The binder in this run, a nanobody, covered a stretch of helix, the exposed side of a neighbouring β-sheet and the adjoining loops, a surface that mixes hydrophobic and acidic side chains. The target was a bacterial protein containing a polymerase beta nucleotidyltransferase domain.

Target sequence: MEKNLKVNDEYKILLEKELKRIVQNIKLNYNPNKIILFGSLADGKPSRESDIDLIVIKETKENPWKRIEKVDCFIDHSIPVELLVYTPEEIEERIRMNDFFVKEILEKGKVLYER

Starting nanobody: EVQLVESGGGLVQAGDSLRLSCTASGRTFGNYSFAWFRQAPGKEREFVSVIHWLDGTTDYADSVRGRFSISADSAKNTVYLQMNSLKPEDTAVYYCAVRIGSSPRYRGTEIFYYHWGQGTQVTVSS

All structures and outcomes here were computed, and none was measured at the bench. Numbering is sequential along each chain, with no antibody scheme applied. Substituted residues are always the binder's, and the partners they touch are the target's.

The first trial made two substitutions in CDR3, Ile100Leu and Ser102Asn. Ile100 had packed against the target's Ile68, and Ser102 had made a backbone hydrogen bond to Glu82. After these changes the nanobody was predicted to bind more tightly, and both were kept. Leu100 reached Asp72 and Leu83 as well as Ile68, while Asn102 had no steady partner at this stage. Leucine branches farther from the backbone and may have filled the space between helix and strand better.

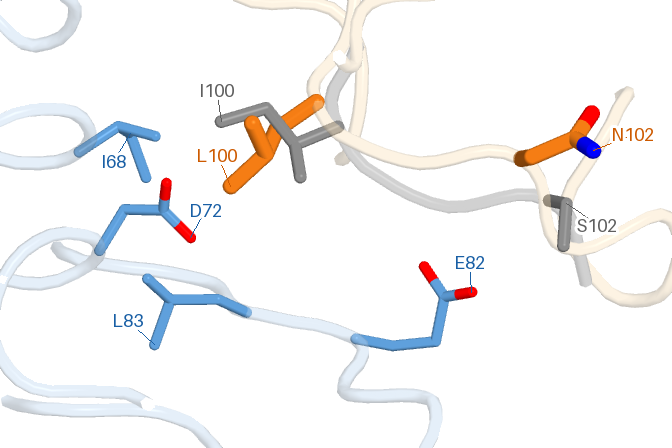
Ile100Leu and Ser102Asn beside Ile68, Asp72, Glu82 and Leu83, with old side chains gray, new ones orange and target residues blue. Each close-up shows one of several predicted models, with close polar atoms joined by dashes; some don't hold up in repeat predictions, and the text doesn't count them.

Next came Ile111Arg and Tyr114Leu, also in CDR3. Ile111 had lain against Leu84, Tyr86, Arg94 and Phe101, and Tyr114 against Pro64 and Ile68. In predicted binding, the pair was far inferior to the best design so far. Leu114 kept its partners and added Trp65. Arg111 formed a salt bridge with Asp99, but left Tyr86 and sat close to the like-charged Arg94, while the binder's Tyr106 and Thr109 came off Phe101. A charge probably suited this largely hydrophobic patch poorly.

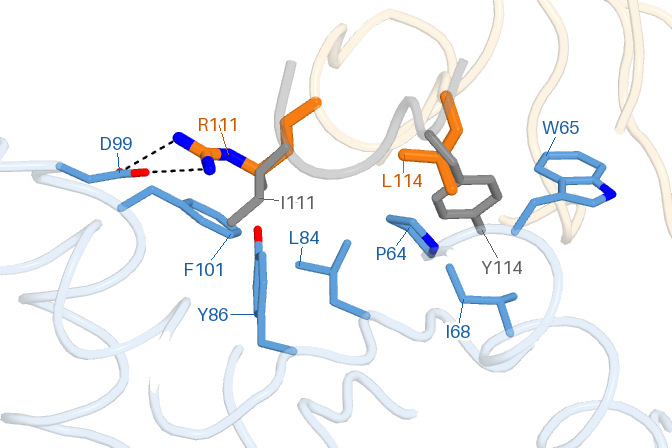
Ile111Arg and Tyr114Leu near Trp65, Leu84, Tyr86, Asp99 and Phe101.

The third trial combined Leu100Val, Tyr106Leu and Phe112Tyr. Leu100 had bridged helix and strand, while Tyr106 and Phe112 had both packed on Phe38, Glu82 and Phe101, with Tyr106 also hydrogen-bonding to Asp53. This set worsened predicted binding sharply, and no reliable pose emerged. Losing the tyrosine's ring and hydroxyl is one plausible cause among several.

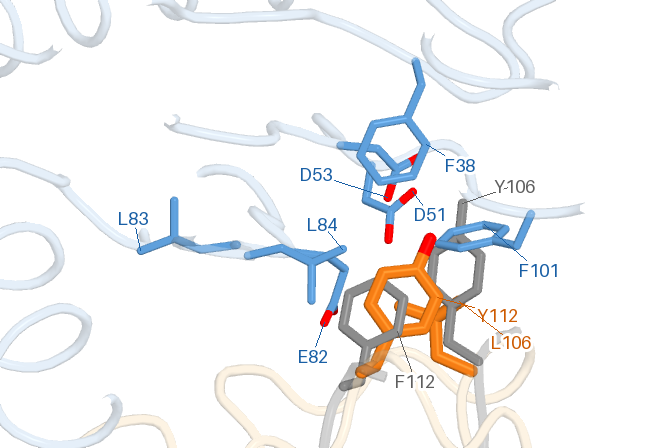
Phe112Tyr and Tyr106Leu near Phe38, Asp53, Glu82, Leu84 and Phe101.

Asn31Arg in CDR1 was then tried with Phe112Ile and Tyr114Trp. Asn31 had only grazed His77, Phe112 had rested on the sheet and Phe101, and Tyr114 had touched Pro64 and Ile68. The variant was modelled as a stronger binder and became the best design so far. Arg31 made a salt bridge with Asp72 and a hydrogen bond to His77, Trp114 added Trp65, and Ile112 gave up Glu82 but held its hydrophobic partners. The new charge pair and larger ring may have outweighed losses elsewhere, including the salt bridge from the binder's Arg27 to Glu69.

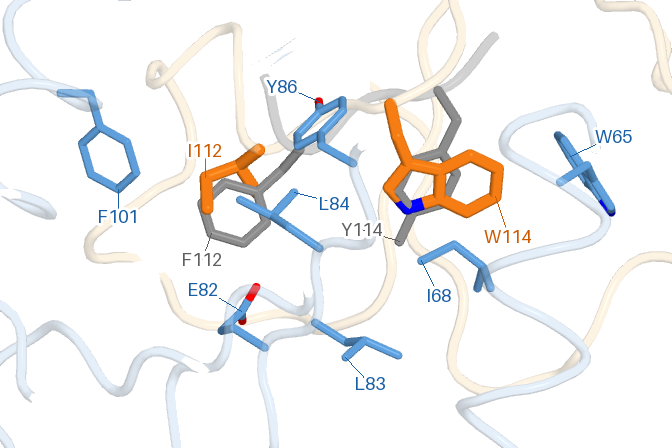
Tyr114Trp and Phe112Ile near Trp65, Ile68, Glu82, Leu84 and Phe101.

The fifth trial, Arg31Gln with Arg99Gly, replaced the arginines paired with the target's Asp72 and Glu82, respectively. Predicted affinity fell steeply, and the nanobody could not be placed with confidence. Neither replacement can form a salt bridge, which probably mattered on so acidic a surface, although glycine may also have loosened CDR3.

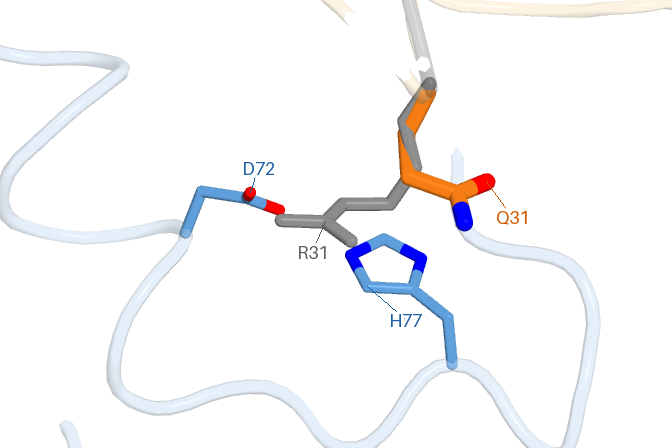
Arg31Gln near Asp72 and His77, overlaid on the earlier design's pose.

Arg27Val, Val98Thr and Ile112Val followed. Arg27 had made a backbone hydrogen bond to Trp65, Val98 had packed on that tryptophan, and Ile112 had touched Phe38, Leu84 and Phe101. With these substitutions, computed binding appeared greatly diminished. Val27 packed on Trp65, but the more polar Thr98 hardly reached it and the binder's His115 lost it, while the shorter Val112 fell short of Phe38. Thinner packing at both hydrophobic patches was a possible cause.

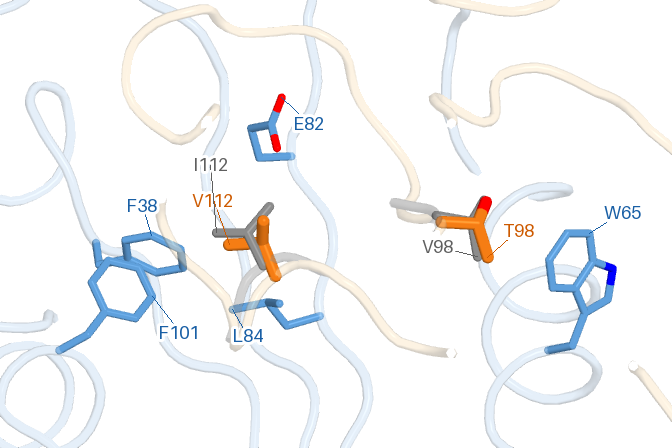
Ile112Val and Val98Thr near Phe38, Trp65, Leu84 and Phe101.

The seventh trial brought Arg99Phe, Leu100Arg and Ser103Asn. Arg99 and Ser103 had both held Glu82, by a salt bridge and a backbone hydrogen bond, and Leu100 had lain on Ile68, Asp72 and Leu83. After these changes the nanobody was expected to bind more loosely. Arg100 kept leucine's contacts, adding a salt bridge to Asp72 and a hydrogen bond to the Val81 backbone, and Asn103 added Asp51. Phe99, however, only brushed Glu82, so the gains may not have repaid that lost charge pair.

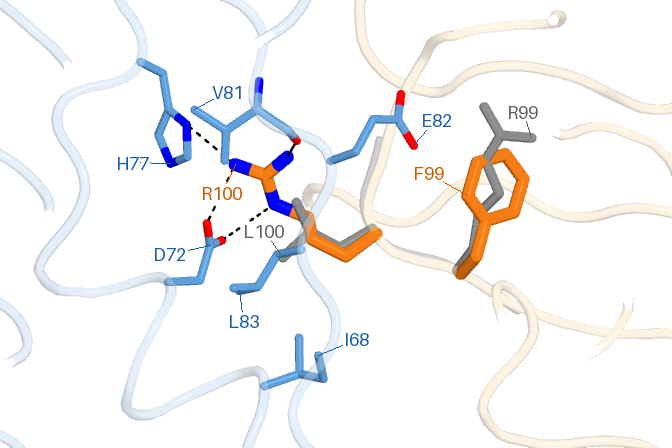
Leu100Arg and Arg99Phe near Ile68, Asp72, Val81, Glu82 and Leu83.

Tyr32Phe, Arg99His and Ser103Tyr were tested together. Tyr32, in CDR1, had packed on Trp65 and Ile68, and the other positions had engaged Glu82. As a predicted binder, this variant fell far below the best design so far and had no dependable pose. Histidine is shorter than arginine and mostly uncharged, and a tyrosine at 103 may have crowded the strand.

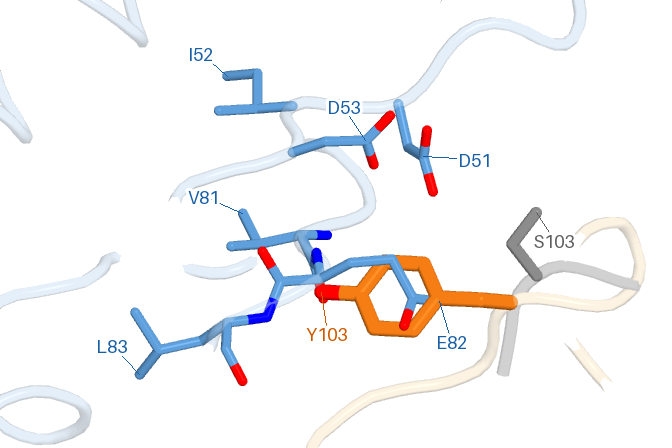
Ser103Tyr near Asp51, Asp53, Val81 and Glu82, overlaid on the earlier design's pose.

The ninth trial joined Phe29Thr, Tyr32Asn and Ser103Leu. The CDR1 rings had covered the helix, Phe29 at Glu69 and Tyr32 at Trp65 and Ile68, while Ser103 had sat on Glu82. The combination severely worsened modelled binding and left the placement uncertain. Small polar residues presumably covered the helix less well, and leucine would have put hydrocarbon beside a carboxylate.

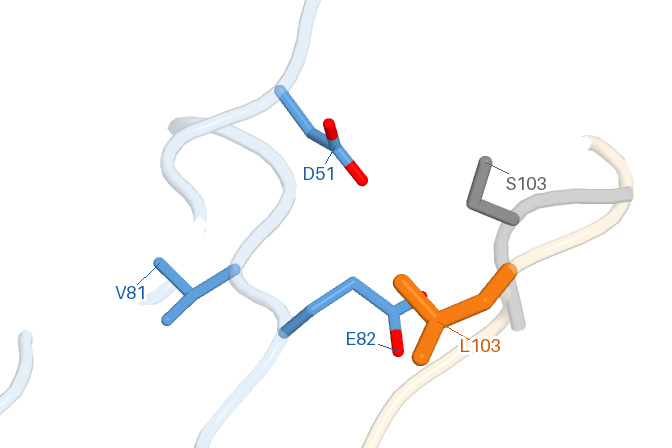
Ser103Leu near Asp51, Val81 and Glu82, overlaid on the earlier design's pose.

Ser103Leu was also tried with Tyr32Met and Arg105Asn. Tyr32 and Ser103 had the contacts just described, and Arg105, in CDR3, had lightly touched Gly39, Ser40 and Asp53. This variant was predicted to be a much weaker binder, again without a trustworthy pose. Sharing Ser103Leu with the previous trial cast suspicion on that substitution without isolating it.

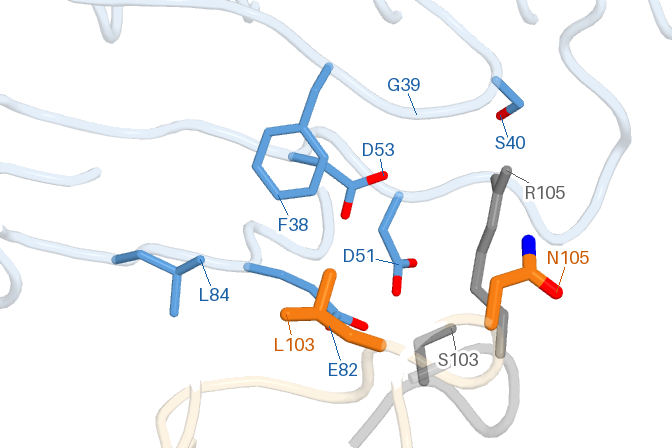
Ser103Leu and Arg105Asn near Gly39, Ser40, Asp51, Asp53 and Glu82.

The eleventh trial made Arg105Ser, Tyr106Lys and Ile111Trp. Arg105 had been peripheral, Tyr106 had spanned Phe38, Asp53, Glu82 and Phe101, and Ile111 had nestled among Tyr86, Arg94, Phe101 and Val102. Computed affinity dropped heavily. Ser105 had no steady contact, and Lys106 traded the tyrosine's packing for salt bridges to Asp51 and Asp53. Trp111 touched only Phe38 and Phe101, losing the backbone hydrogen bond to Tyr86, and the binder's Ile112 lost its packing altogether. The bulky indole may have pushed this part of the loop out of place.

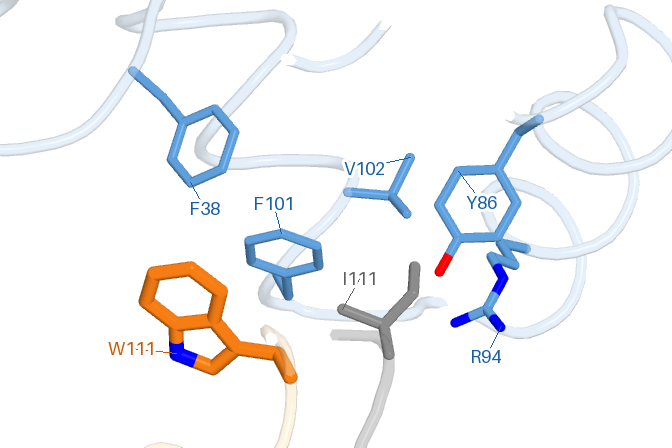
Ile111Trp near Phe38, Tyr86, Arg94, Phe101 and Val102.

Arg105His, Ile111Arg and Trp114Ile came next. Arg105 had skimmed the region around Ser40, Ile111 had occupied its niche beside Tyr86, and Trp114 had covered Pro64, Trp65 and Ile68. In their presence, predicted binding appeared much reduced, and no convincing complex formed. Arginine at 111 may again have been a poor neighbour for Arg94, and isoleucine offers the helix less surface than tryptophan.

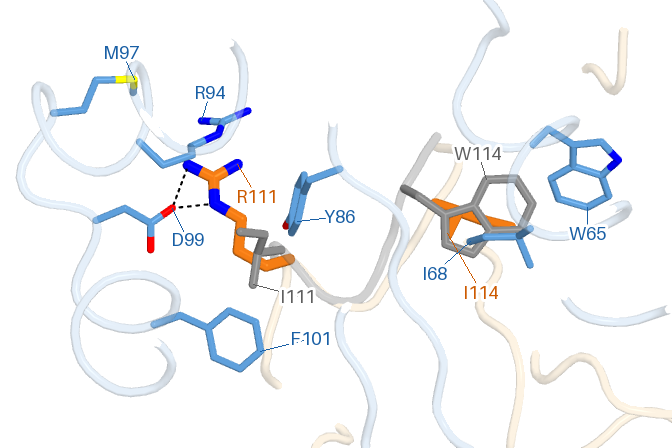
Ile111Arg and Trp114Ile near Trp65, Ile68, Tyr86, Arg94 and Phe101.

The thirteenth trial touched every CDR, with Tyr32Leu, Leu54Ser and Tyr113Trp. Tyr32 had packed on Trp65 and Ile68, Leu54 had no regular partner, and Tyr113 had only grazed Tyr86. After these substitutions the nanobody was predicted to bind more tightly, and all were carried forward. Leu32 kept only Trp65, and Ser54 and Trp113 added nothing, so their own contacts do not explain the gain. A small resettling on the helix may have helped, since the binder's Gln3 replaced Val2 against Trp65 and its Arg27 regained the salt bridge to Glu69.

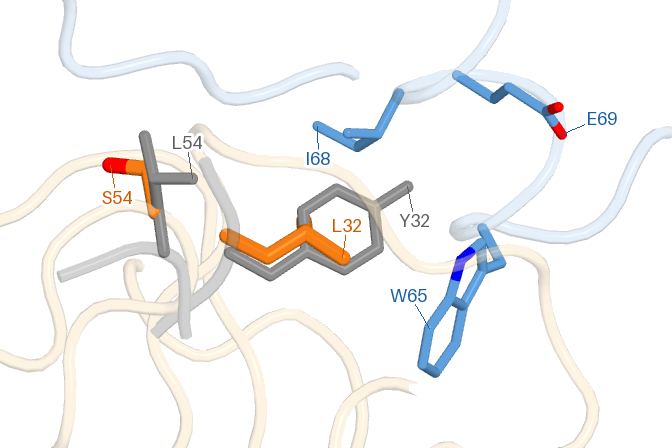
Tyr32Leu and Leu54Ser, shown with Trp65, Ile68 and Glu69.

Phe34Ile, Val98Leu and Thr109Val were then combined. Phe34, in CDR1, and Val98 had packed on Trp65, and Thr109 on Phe101. For predicted binding, the result was far inferior to the best design so far. Leu98 and Val109 kept those partners, but Ile34 did not, and the binder's Gln3 and Arg27 also lost contacts with Trp65. Reshaping the hollow around that tryptophan was the likeliest cause.

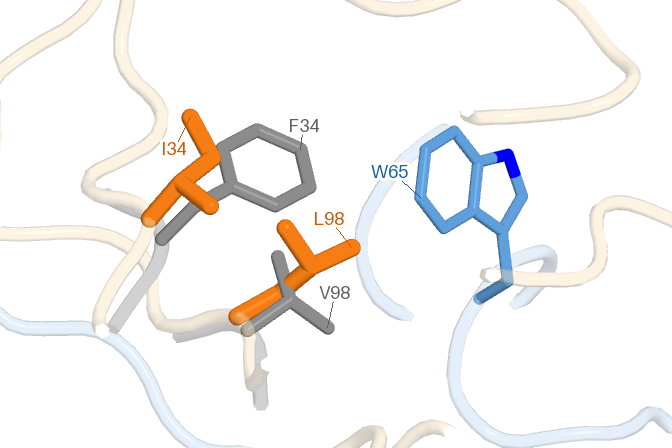
Val98Leu and Phe34Ile beside Trp65.

The fifteenth trial paired Arg105Asp with Tyr106Pro. Arg105 had brushed Gly39 and Ser40, and Tyr106 had still spanned the sheet and Phe101, hydrogen-bonding to Asp53. The pair worsened modelled binding drastically, leaving no credible pose. Proline removes the aromatic ring and constrains the backbone, and aspartate may have been repelled by nearby target carboxylates.

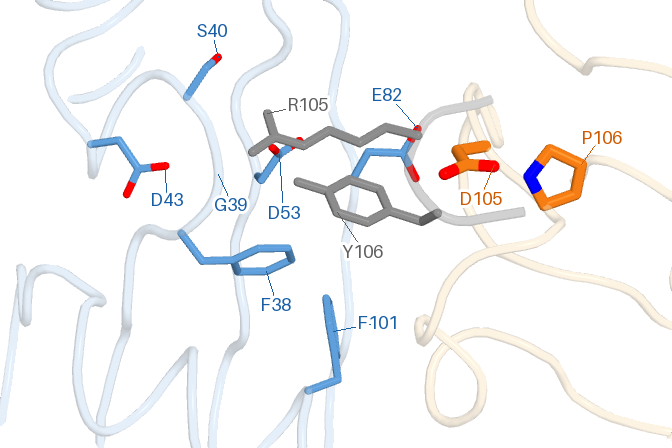
Tyr106Pro and Arg105Asp near Phe38, Ser40, Asp53, Glu82 and Phe101, overlaid on the earlier design's pose.

The best design overall came from the thirteenth trial and carried Asn31Arg, Tyr32Leu, Leu54Ser, Ile100Leu, Ser102Asn, Phe112Ile, Tyr113Trp and Tyr114Trp. Its interface was confidently modelled, and its predicted binding was far better than that of the starting nanobody.

Final nanobody: EVQLVESGGGLVQAGDSLRLSCTASGRTFGRLSFAWFRQAPGKEREFVSVIHWSDGTTDYADSVRGRFSISADSAKNTVYLQMNSLKPEDTAVYYCAVRLGNSPRYRGTEIIWWHWGQGTQVTVSS

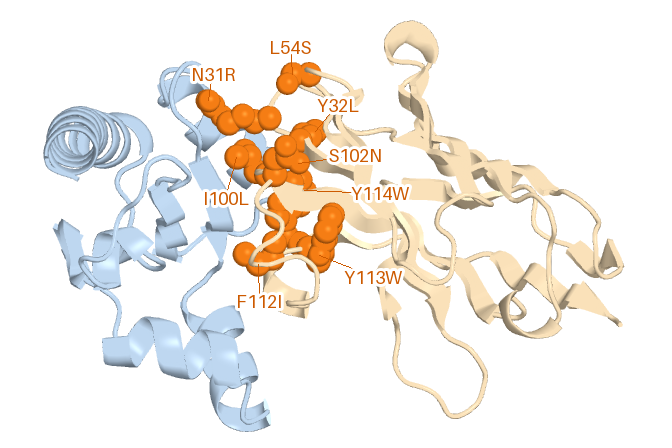
The final complex, with the target pale blue, the binder pale orange and side chains that differ from the start as orange spheres.

Because substitutions always came in groups, preferences at single positions remain inferences. The predictions favored close packing around the target's Trp65 and Ile68, supplied by the binder's Leu32, Phe34, Val98, Leu100 and Trp114 with help from the framework. At the patch formed by Leu84, Tyr86 and Phe101, they favored medium-sized hydrophobic side chains, Ile111 and Ile112, with Tyr106 reaching across to Phe38 and Asp53. They also favored arginines at binder positions 27, 31 and 99, facing Glu69, Asp72 and Glu82, and a small polar residue at 103. The changes to avoid, on these predictions, were charge or bulk at 111, large hydrophobic residues at 103, loss of Tyr106 or Arg99, and new salt bridges gained at the expense of existing packing.